The starting design is an antibody Fv modelled against a bacterial HicA family toxin, from a type II toxin-antitoxin system. Structures and binding outcomes here all come from prediction, and nothing has been measured.

Target: MKSLSSREVIKMLEADGWVHVRTKGDHHQYKHPTKPGRVTVAHPVKDIPPKTLRSIYRQAGWNWDERK

Starting design: VH: EVQLVESGGSVVQPGRALRLSCAASGISIGSNPAYWVRQAPGKGLEWLGYITSIGGRTYYADSVKGRFTISRDNSKNTLYLQMNSLRIEDTAVYYCAKVVASGGDDGEWDIVWGQGTTVTVSS VL: QSVLTQPRSVSGSPGQSVTISCTGTSSDIGGFDNVSWYQQHPGKAPKFMIYDVSERASGVPDRFSGSKSGNTASLIISGLQAEDEADYYCSSAANPHGRVFGGGTQLTVL

Backbone model:
Amino acid sequence: MKSLSSREVIKMLEADGWVHVRTKGDHHQYKHPTKPGRVTVAHPVKDIPPKTLRSIYRQAGWNWDERK
Amino acid sequence: EVQLVESGGSVVQPGRALRLSCAASGISIGSNPAYWVRQAPGKGLEWLGYITSIGGRTYYADSVKGRFTISRDNSKNTLYLQMNSLRIEDTAVYYCAKVVASGGDDGEWDIVWGQGTTVTVSS
Amino acid sequence: QSVLTQPRSVSGSPGQSVTISCTGTSSDIGGFDNVSWYQQHPGKAPKFMIYDVSERASGVPDRFSGSKSGNTASLIISGLQAEDEADYYCSSAANPHGRVFGGGTQLTVL
Repeated sequence: MKSLSSREVIKMLEADGWVHVRTKGDHHQYKHPTKPGRVTVAHPVKDIPPKTLRSIYRQAGWNWDERK
Repeated sequence: EVQLVESGGSVVQPGRALRLSCAASGISIGSNPAYWVRQAPGKGLEWLGYITSIGGRTYYADSVKGRFTISRDNSKNTLYLQMNSLRIEDTAVYYCAKVVASGGDDGEWDIVWGQGTTVTVSS
Repeated sequence: QSVLTQPRSVSGSPGQSVTISCTGTSSDIGGFDNVSWYQQHPGKAPKFMIYDVSERASGVPDRFSGSKSGNTASLIISGLQAEDEADYYCSSAANPHGRVFGGGTQLTVL
């Protein structure tokens, strides 16, 4: 399974309309103008662990089974 | 200071096209999403759509999908609304709006609005 | 018509409190914690007041507050002042990339 960097995930978030609203330490929080909740991404991370990446997909409302 | 200034509103006949502009200052038009919203005379606000920061993805309300196109030109720091096949019911004040966030500890965000530009569609 | 229902008008006297309701469905207000409130004075652009149901935008006085219960969001304005006389709009997320507005409420301060 191909891993993603935090830089790649942040670009995906921004392309989907998520807005960087807060930084605390290495944790970057994103909110969306029309989607609920928030997404938290630790940055920088070269290879995001699979469980963490799945959590990011869930927070962002992305389909985990369609990643690749 | 962040400011948005709309322009291009005019009186046009049904079936015609018109392009509105939204010039930004104090922030890059390419950062964070930007919106178009309209308000018909004596009526409420209607969200029309937005464009995202990266990739420039656009999303539209059903009422304008297929007729209106949102775009931007980062070199001119300007957001556009191309309106085709205009109808009498498109008569409104058109606002652009922009999400602004510090990205700092406070987690605050804001939506800055322009003052609007008036489009009148009449036969 | 708008998807979200607001009373056409409300009124109150200086120093009193008013509540403006905003009723939708489980597909918008009930299903999302992404409710906003905007204030609009005559001839002016809307001003962003409340977001995420209850969070005040920068510079908004704490006499403005928001809440929701079920499919109904509320804007509460306490300690009414003359400058609060305006139209008020609620807005909610309605799907992944769409928003809806309420029809607006005219607040009169008597």

Numbering runs sequentially along each chain. Heavy CDR-H2 rests on the end of a target helix, at E14 and A15. CDR-H1 and CDR-H3 cover a target strand around V19 and V21, and CDR-H3 hydrogen-bonds to target R22 and T23. The light chain meets the target loop from H32 to P36, while light D52 pairs with target K31.

## Heavy 33 and light 51

What do heavy P33→Y and light Y51→I do to binding? They are predicted to weaken it greatly.

Heavy P33, in CDR-H1, nestles against target G17, V19 and P33, while the framework residue light Y51 has no steady contact. The candidate cannot be placed reliably on the target. Tyrosine may be too bulky for the proline's spot, though either substitution could be responsible.

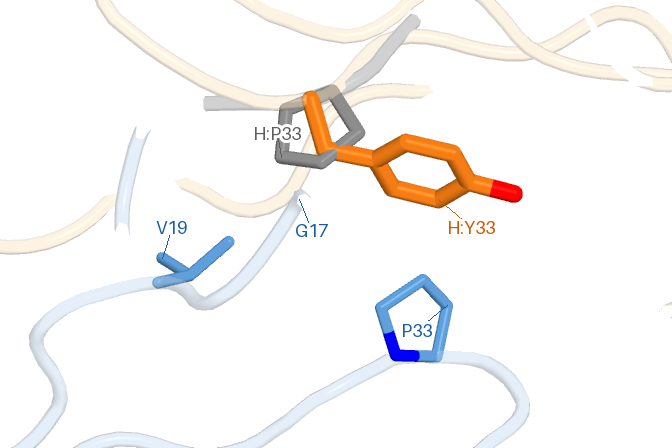
Heavy P33→Y beside target G17, V19 and P33, with the old side chain gray, the new one orange and the target blue. Only one of the repeated predictions is pictured each time, with dashes for its possible hydrogen bonds; the description keeps to bonds found in a majority of the models.

## Heavy 108

Is heavy E108→Y harmful or helpful to the complex? Helpful, by prediction, and it is carried forward.

Both side chains only graze target V21, so the benefit looks indirect. Heavy G103 gains a backbone hydrogen bond with target V21, heavy D105 a salt bridge with target R22, and light N34 a hydrogen bond to target T34, though heavy I54 leaves target K11. Tyrosine may settle CDR-H3 against the strand.

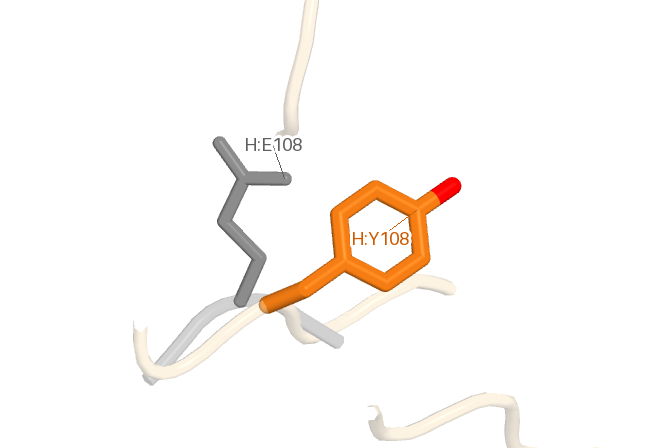
Heavy E108→Y, with no target residue near enough to draw.

## Heavy 101 and light 32

Would you expect heavy A101→V with light F32→Y to destabilise the complex? Yes, severe destabilisation is predicted.

Heavy A101 lies against target V21, and light F32 brushes target T34 and P36. Afterwards, no dependable pose emerges. Branched valine might push CDR-H3 off the strand, but the added hydroxyl in CDR-L1 cannot be cleared of blame.

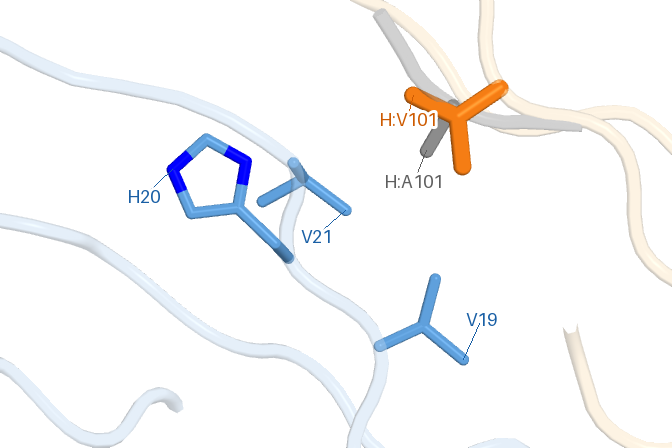
Heavy A101→V near target V19, H20 and V21.

## Heavy 105 and light 34

Do heavy D105→E and light N34→L cost us anything? No, predicted binding improves, and both join the best design so far.

In CDR-L1, light N34 hydrogen-bonds to the backbone of target P33, T34 and K35. Leucine instead lies against target T34, K35 and P36. Heavy E105 keeps the backbone hydrogen bond to target R22 but loses the salt bridge, while light D52 gains one with target R38. Nonpolar cover may suit this target loop, although the substitutions share the credit.

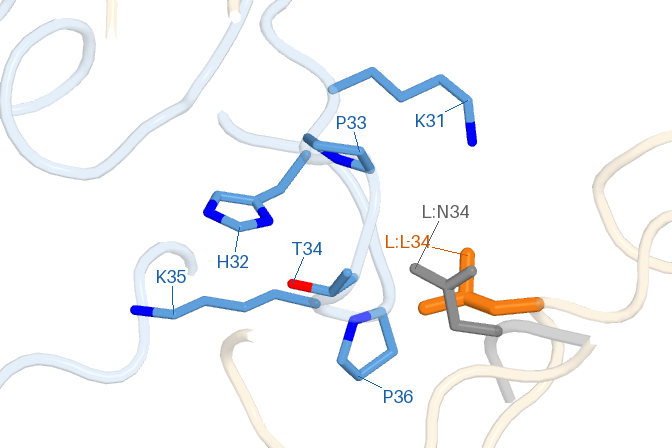
Light N34→L along target K31 to P36.

## Heavy 52 and 109

Gain, loss or no change from heavy T52→S with heavy W109→L? A large predicted loss.

Heavy T52 hydrogen-bonds to the backbone of target A15 and touches A15 and G17. Heavy W109 spans target V19, V21, K31 and P33. With both made smaller, the binding position becomes uncertain. Leucine probably cannot replace tryptophan's broad face, and threonine's methyl may matter too.

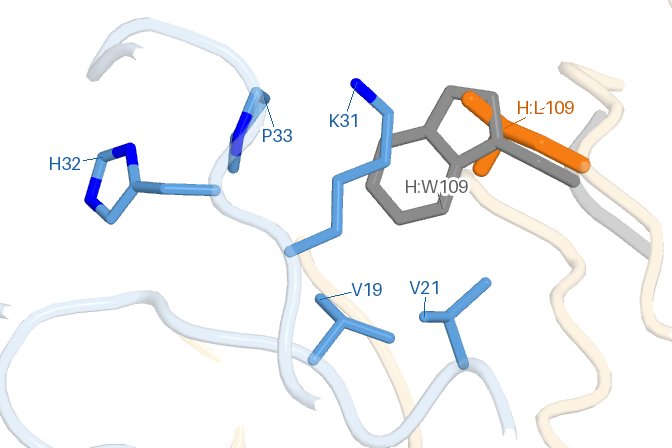
Heavy W109→L, laid onto the earlier pose, with target V19, V21, K31, H32 and P33.

## Heavy 52 and 57

What happens to binding with heavy T52→L and heavy R57→S? It is predicted to weaken sharply.

Leucine touches target D16 and G17 but cannot make threonine's hydrogen bond to target A15. Serine loses arginine's contact with that same alanine. Light L34 and P96 also lose contacts with the target loop, suggesting that disturbing CDR-H2 shifts the whole Fv.

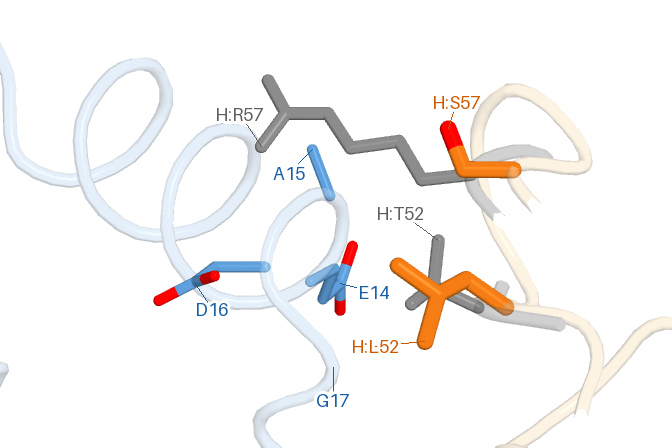
Heavy T52→L and R57→S beside target E14 to G17.

## Heavy 105 and 108

Are heavy E105→R and heavy Y108→W harmful or helpful? Harmful, in the prediction.

Heavy 105 keeps its backbone hydrogen bond to target R22, heavy 108 still only grazes target V21, and heavy S102 even gains a hydrogen bond to that valine's backbone. The contacts do not explain the decline. Repulsion between the new arginine and target R22 is one possibility.

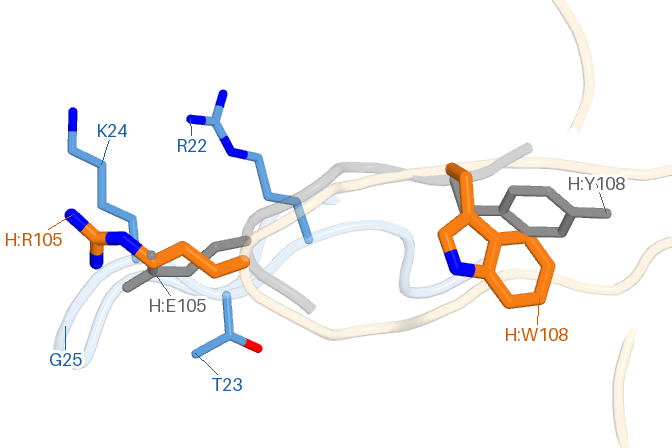
Heavy E105→R and Y108→W near target R22, T23, K24 and G25.

## Light 52 and 95

Should light D52→Y with light N95→G destabilise the complex? Yes, and the predicted damage is large.

Light D52, in CDR-L2, forms salt bridges with target K31 and R38, whereas light N95 hardly reaches target T34. The candidate has no convincing pose. Removing the charge that matches this basic patch is the likelier cause, though glycine could also loosen CDR-L3.

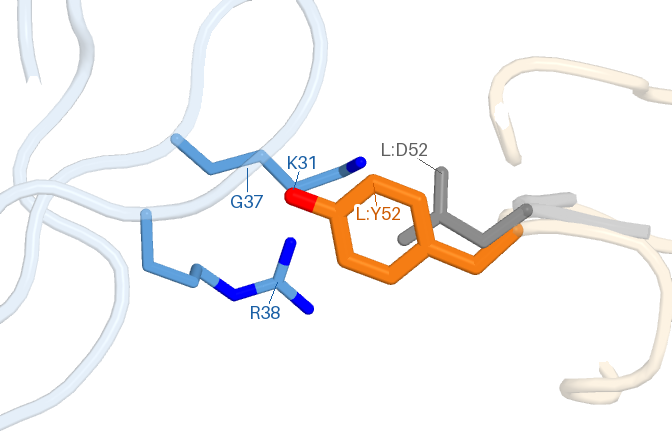
Light D52→Y, laid onto the earlier pose, with target K31, G37 and R38.

## Heavy 99 and light 98

Is there a binding cost to heavy V99→I with light G98→T? No, a gain is predicted, and both are kept.

At the base of CDR-H3, isoleucine retains valine's contact with target V19 and also reaches target P33, plausibly filling a nonpolar gap. Light 98 only skims target T34 before and after, but its neighbour light H97 now rests on target D16 and K35. Either substitution could contribute.

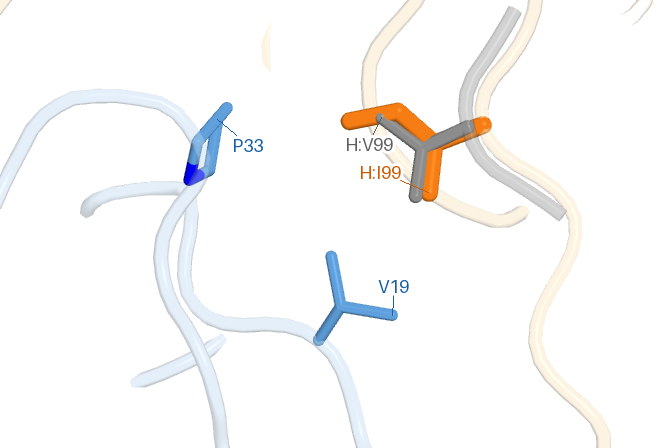
Heavy V99→I with target V19 and P33.

## Heavy 105 and light 32

Gain, loss or no change from heavy E105→G with light F32→L? A predicted loss.

Light 32 stays against target P36, but heavy 105 loses its hydrogen bond to target R22. Heavy G103 and G104 give up backbone bonds with target V21 and T23, and heavy A101 leaves V21. Some new contacts form, but glycine's flexibility may let CDR-H3 slip.

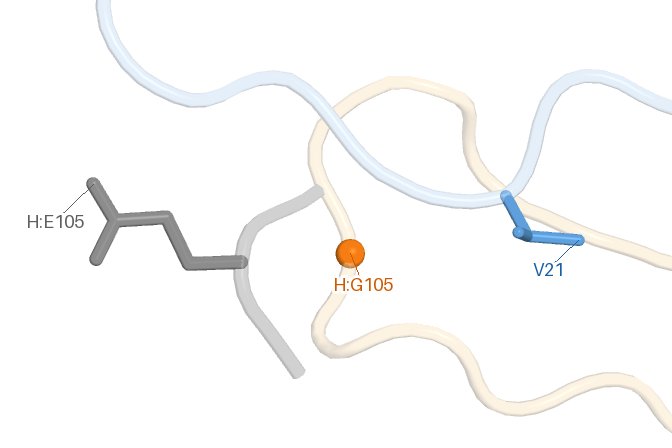
Heavy E105→G near target V21, with the old binder laid onto the new pose.

## Heavy 53 and light 95

How do heavy S53→R and light N95→F affect binding? They are predicted to weaken it greatly.

Arginine trades serine's hydrogen bond to the backbone of target E14 for packing and a salt bridge with that residue. Light 95 loses its faint contact with target T34, and light H97 leaves target D16 and K35. An exposed salt bridge may be poor compensation for a close fit at the helix and loop.

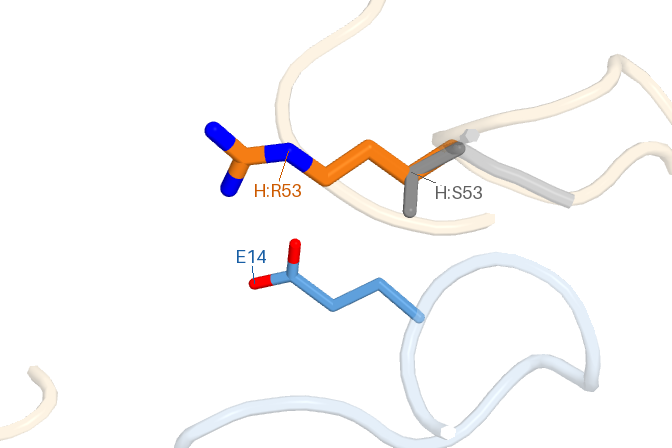
Heavy S53→R beside target E14.

## Heavy 33 and 105

Does heavy P33→Y with heavy E105→G harm or help? It is predicted to do severe harm.

Heavy P33 sits on target G17 and V19, and heavy E105 bonds to target R22. The candidate finds no reliable pose. The earlier one with heavy G105 still had a pose, whereas neither with heavy Y33 does, which points toward tyrosine crowding the interface.

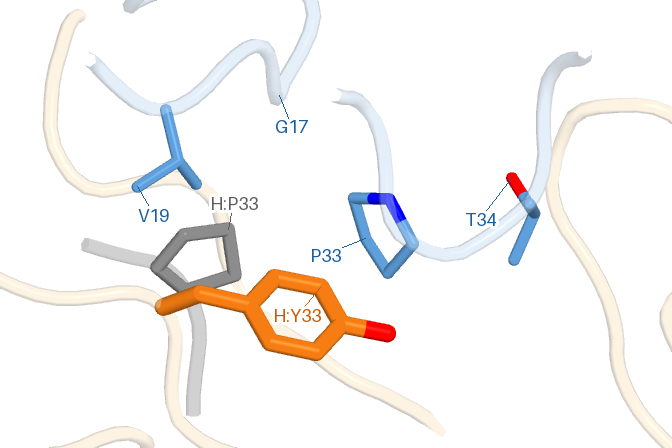
Heavy P33→Y, laid onto the earlier pose, with target G17, V19, P33 and T34.

## Heavy 102 and light 96

Would you expect heavy S102→N with light P96→E to destabilise the complex? No, stability likely stays about the same, and neither is kept.

In CDR-L3, glutamate preserves proline's contacts with target T34 and K35 and adds a salt bridge to K35. Heavy 102 remains marginal, but heavy G103 shifts its backbone bond from target V21 to H20. Heavy A101 leaves target V21, and light H97 leaves target D16. The gains and losses may cancel.

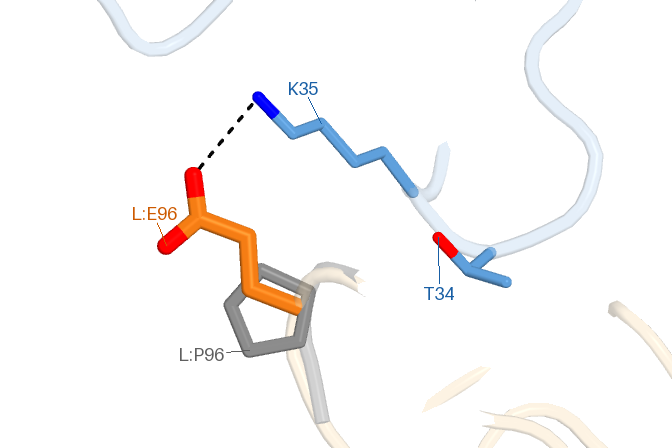
Light P96→E beside target T34 and K35.

## Heavy 103

Does heavy G103→P cost us anything? Yes, predicted binding falls.

Glycine's backbone bonds with target V21 and T23. Proline keeps the T23 bonds and presses against target H20, V21 and R22, but the V21 bond disappears. Proline has no backbone NH and restricts the loop's shape, which probably hinders pairing with the strand.

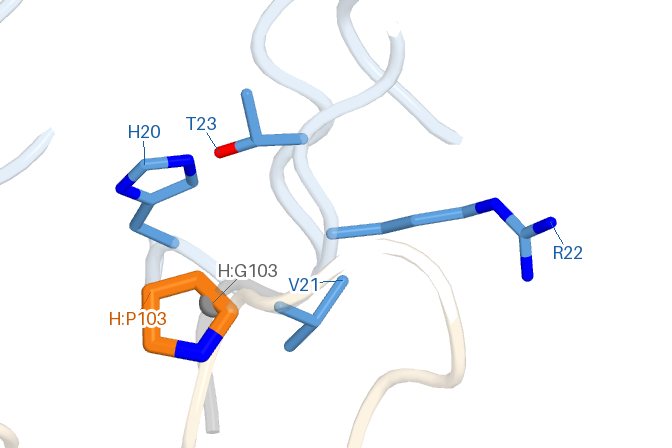
Heavy G103→P along target H20 to T23.

## Heavy 111

Gain, loss or no change from heavy I111→E? No notable change is predicted, and it is not adopted.

Neither side chain at this end of CDR-H3 steadily touches the target, so the new charge presumably has little to act on.

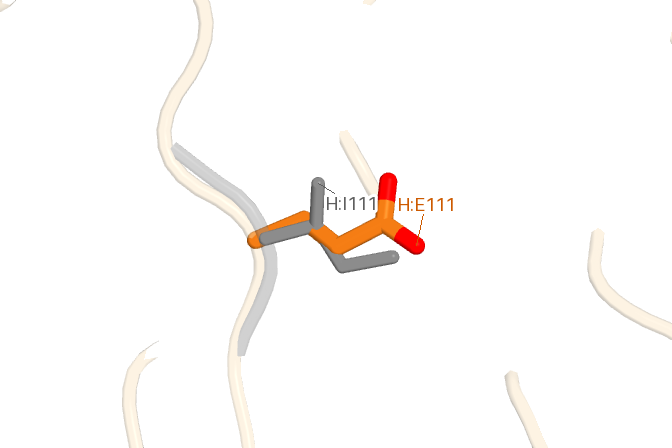
Heavy I111→E, with no target residue close enough to show.

## Heavy 34

What does heavy A34→S do to binding? Predicted binding holds steady, and alanine stays.

This CDR-H1 position has no lasting target contact with either residue, and the small added hydroxyl appears to be tolerated.

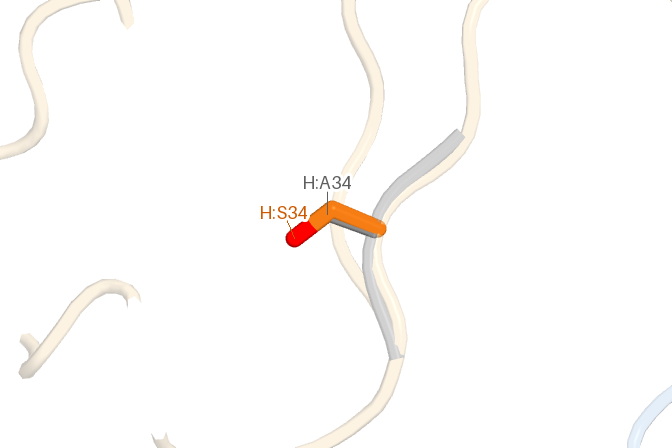
Heavy A34→S, with no target residue within drawing range.

## Light 34 and 96

Are light L34→A and light P96→E harmful or helpful? Very harmful, by prediction.

Alanine loses leucine's hold on target T34 and K35. Light H97 also leaves target D16 and K35, and heavy P33 replaces heavy Y35 against target P33. Glutamate again forms a salt bridge with target K35. Since it appeared in an earlier neutral candidate, the missing leucine is the stronger suspect.

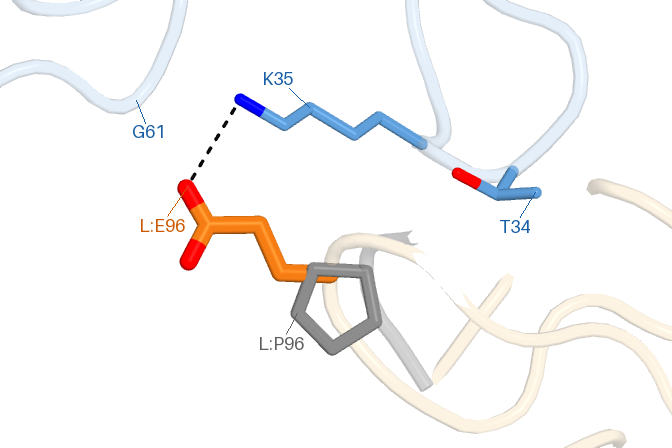
Light P96→E with target T34, K35 and G61.

## Heavy 107 and light 34

Would heavy G107→Y with light L34→G destabilise the complex? Yes, the prediction is much worse.

Tyrosine turns a glancing CDR-H3 contact into packing against target V21 and R38. Light G34, however, leaves target T34 and K35 and merely brushes P36. Heavy R57 loses a salt bridge with target D16, and heavy G103 its bond with target V21. Shrinking light 34 again seems costly, though the tyrosine may also displace CDR-H3.

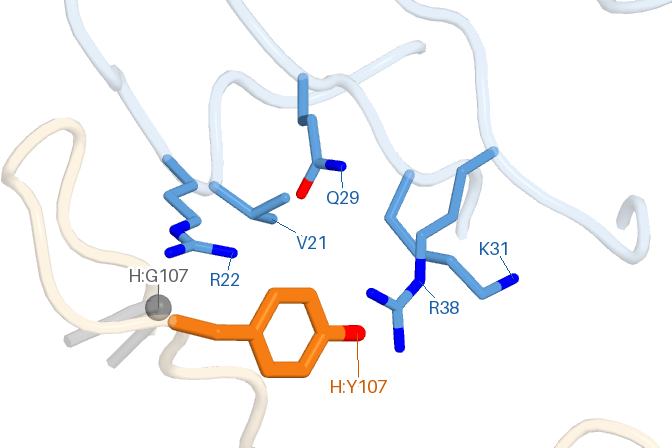
Heavy G107→Y among target V21, R22, Q29, K31 and R38.

## What the target asks for

The best design overall carries heavy V99→I, D105→E and E108→Y with light N34→L and G98→T. It has a confidently modelled interface and is predicted to bind far better than the starting design.

Final design: VH: EVQLVESGGSVVQPGRALRLSCAASGISIGSNPAYWVRQAPGKGLEWLGYITSIGGRTYYADSVKGRFTISRDNSKNTLYLQMNSLRIEDTAVYYCAKIVASGGEDGYWDIVWGQGTTVTVSS VL: QSVLTQPRSVSGSPGQSVTISCTGTSSDIGGFDLVSWYQQHPGKAPKFMIYDVSERASGVPDRFSGSKSGNTASLIISGLQAEDEADYYCSSAANPHTRVFGGGTQLTVL

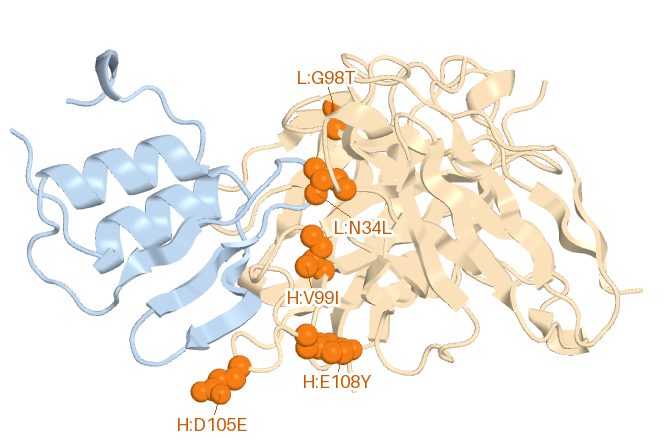
The final complex, with the target pale blue, the binder pale orange and side chains that differ from the start as orange spheres.

The predictions favor a closely fitted nonpolar centre over target V19, V21 and P33: compact heavy P33 and A101, somewhat larger heavy I99, and broad heavy W109. Along target V21 to T23, they favor backbone pairing through heavy G103 and G104, supported by an acidic heavy 105 and tyrosine at heavy 108.

The target helix end appears to suit small hydrogen-bonding residues at heavy 52 and 53, with heavy R57 beside target D16. The target loop at T34 and K35 is best served by leucine at light 34, and target K31 and R38 by aspartate at light 52.

The predictions argue against bulk at heavy 33, proline at heavy 103, and shrinking light 34 or heavy 109, although most of this evidence comes from paired substitutions. An extra salt bridge does not ensure a predicted gain when the surrounding fit loosens.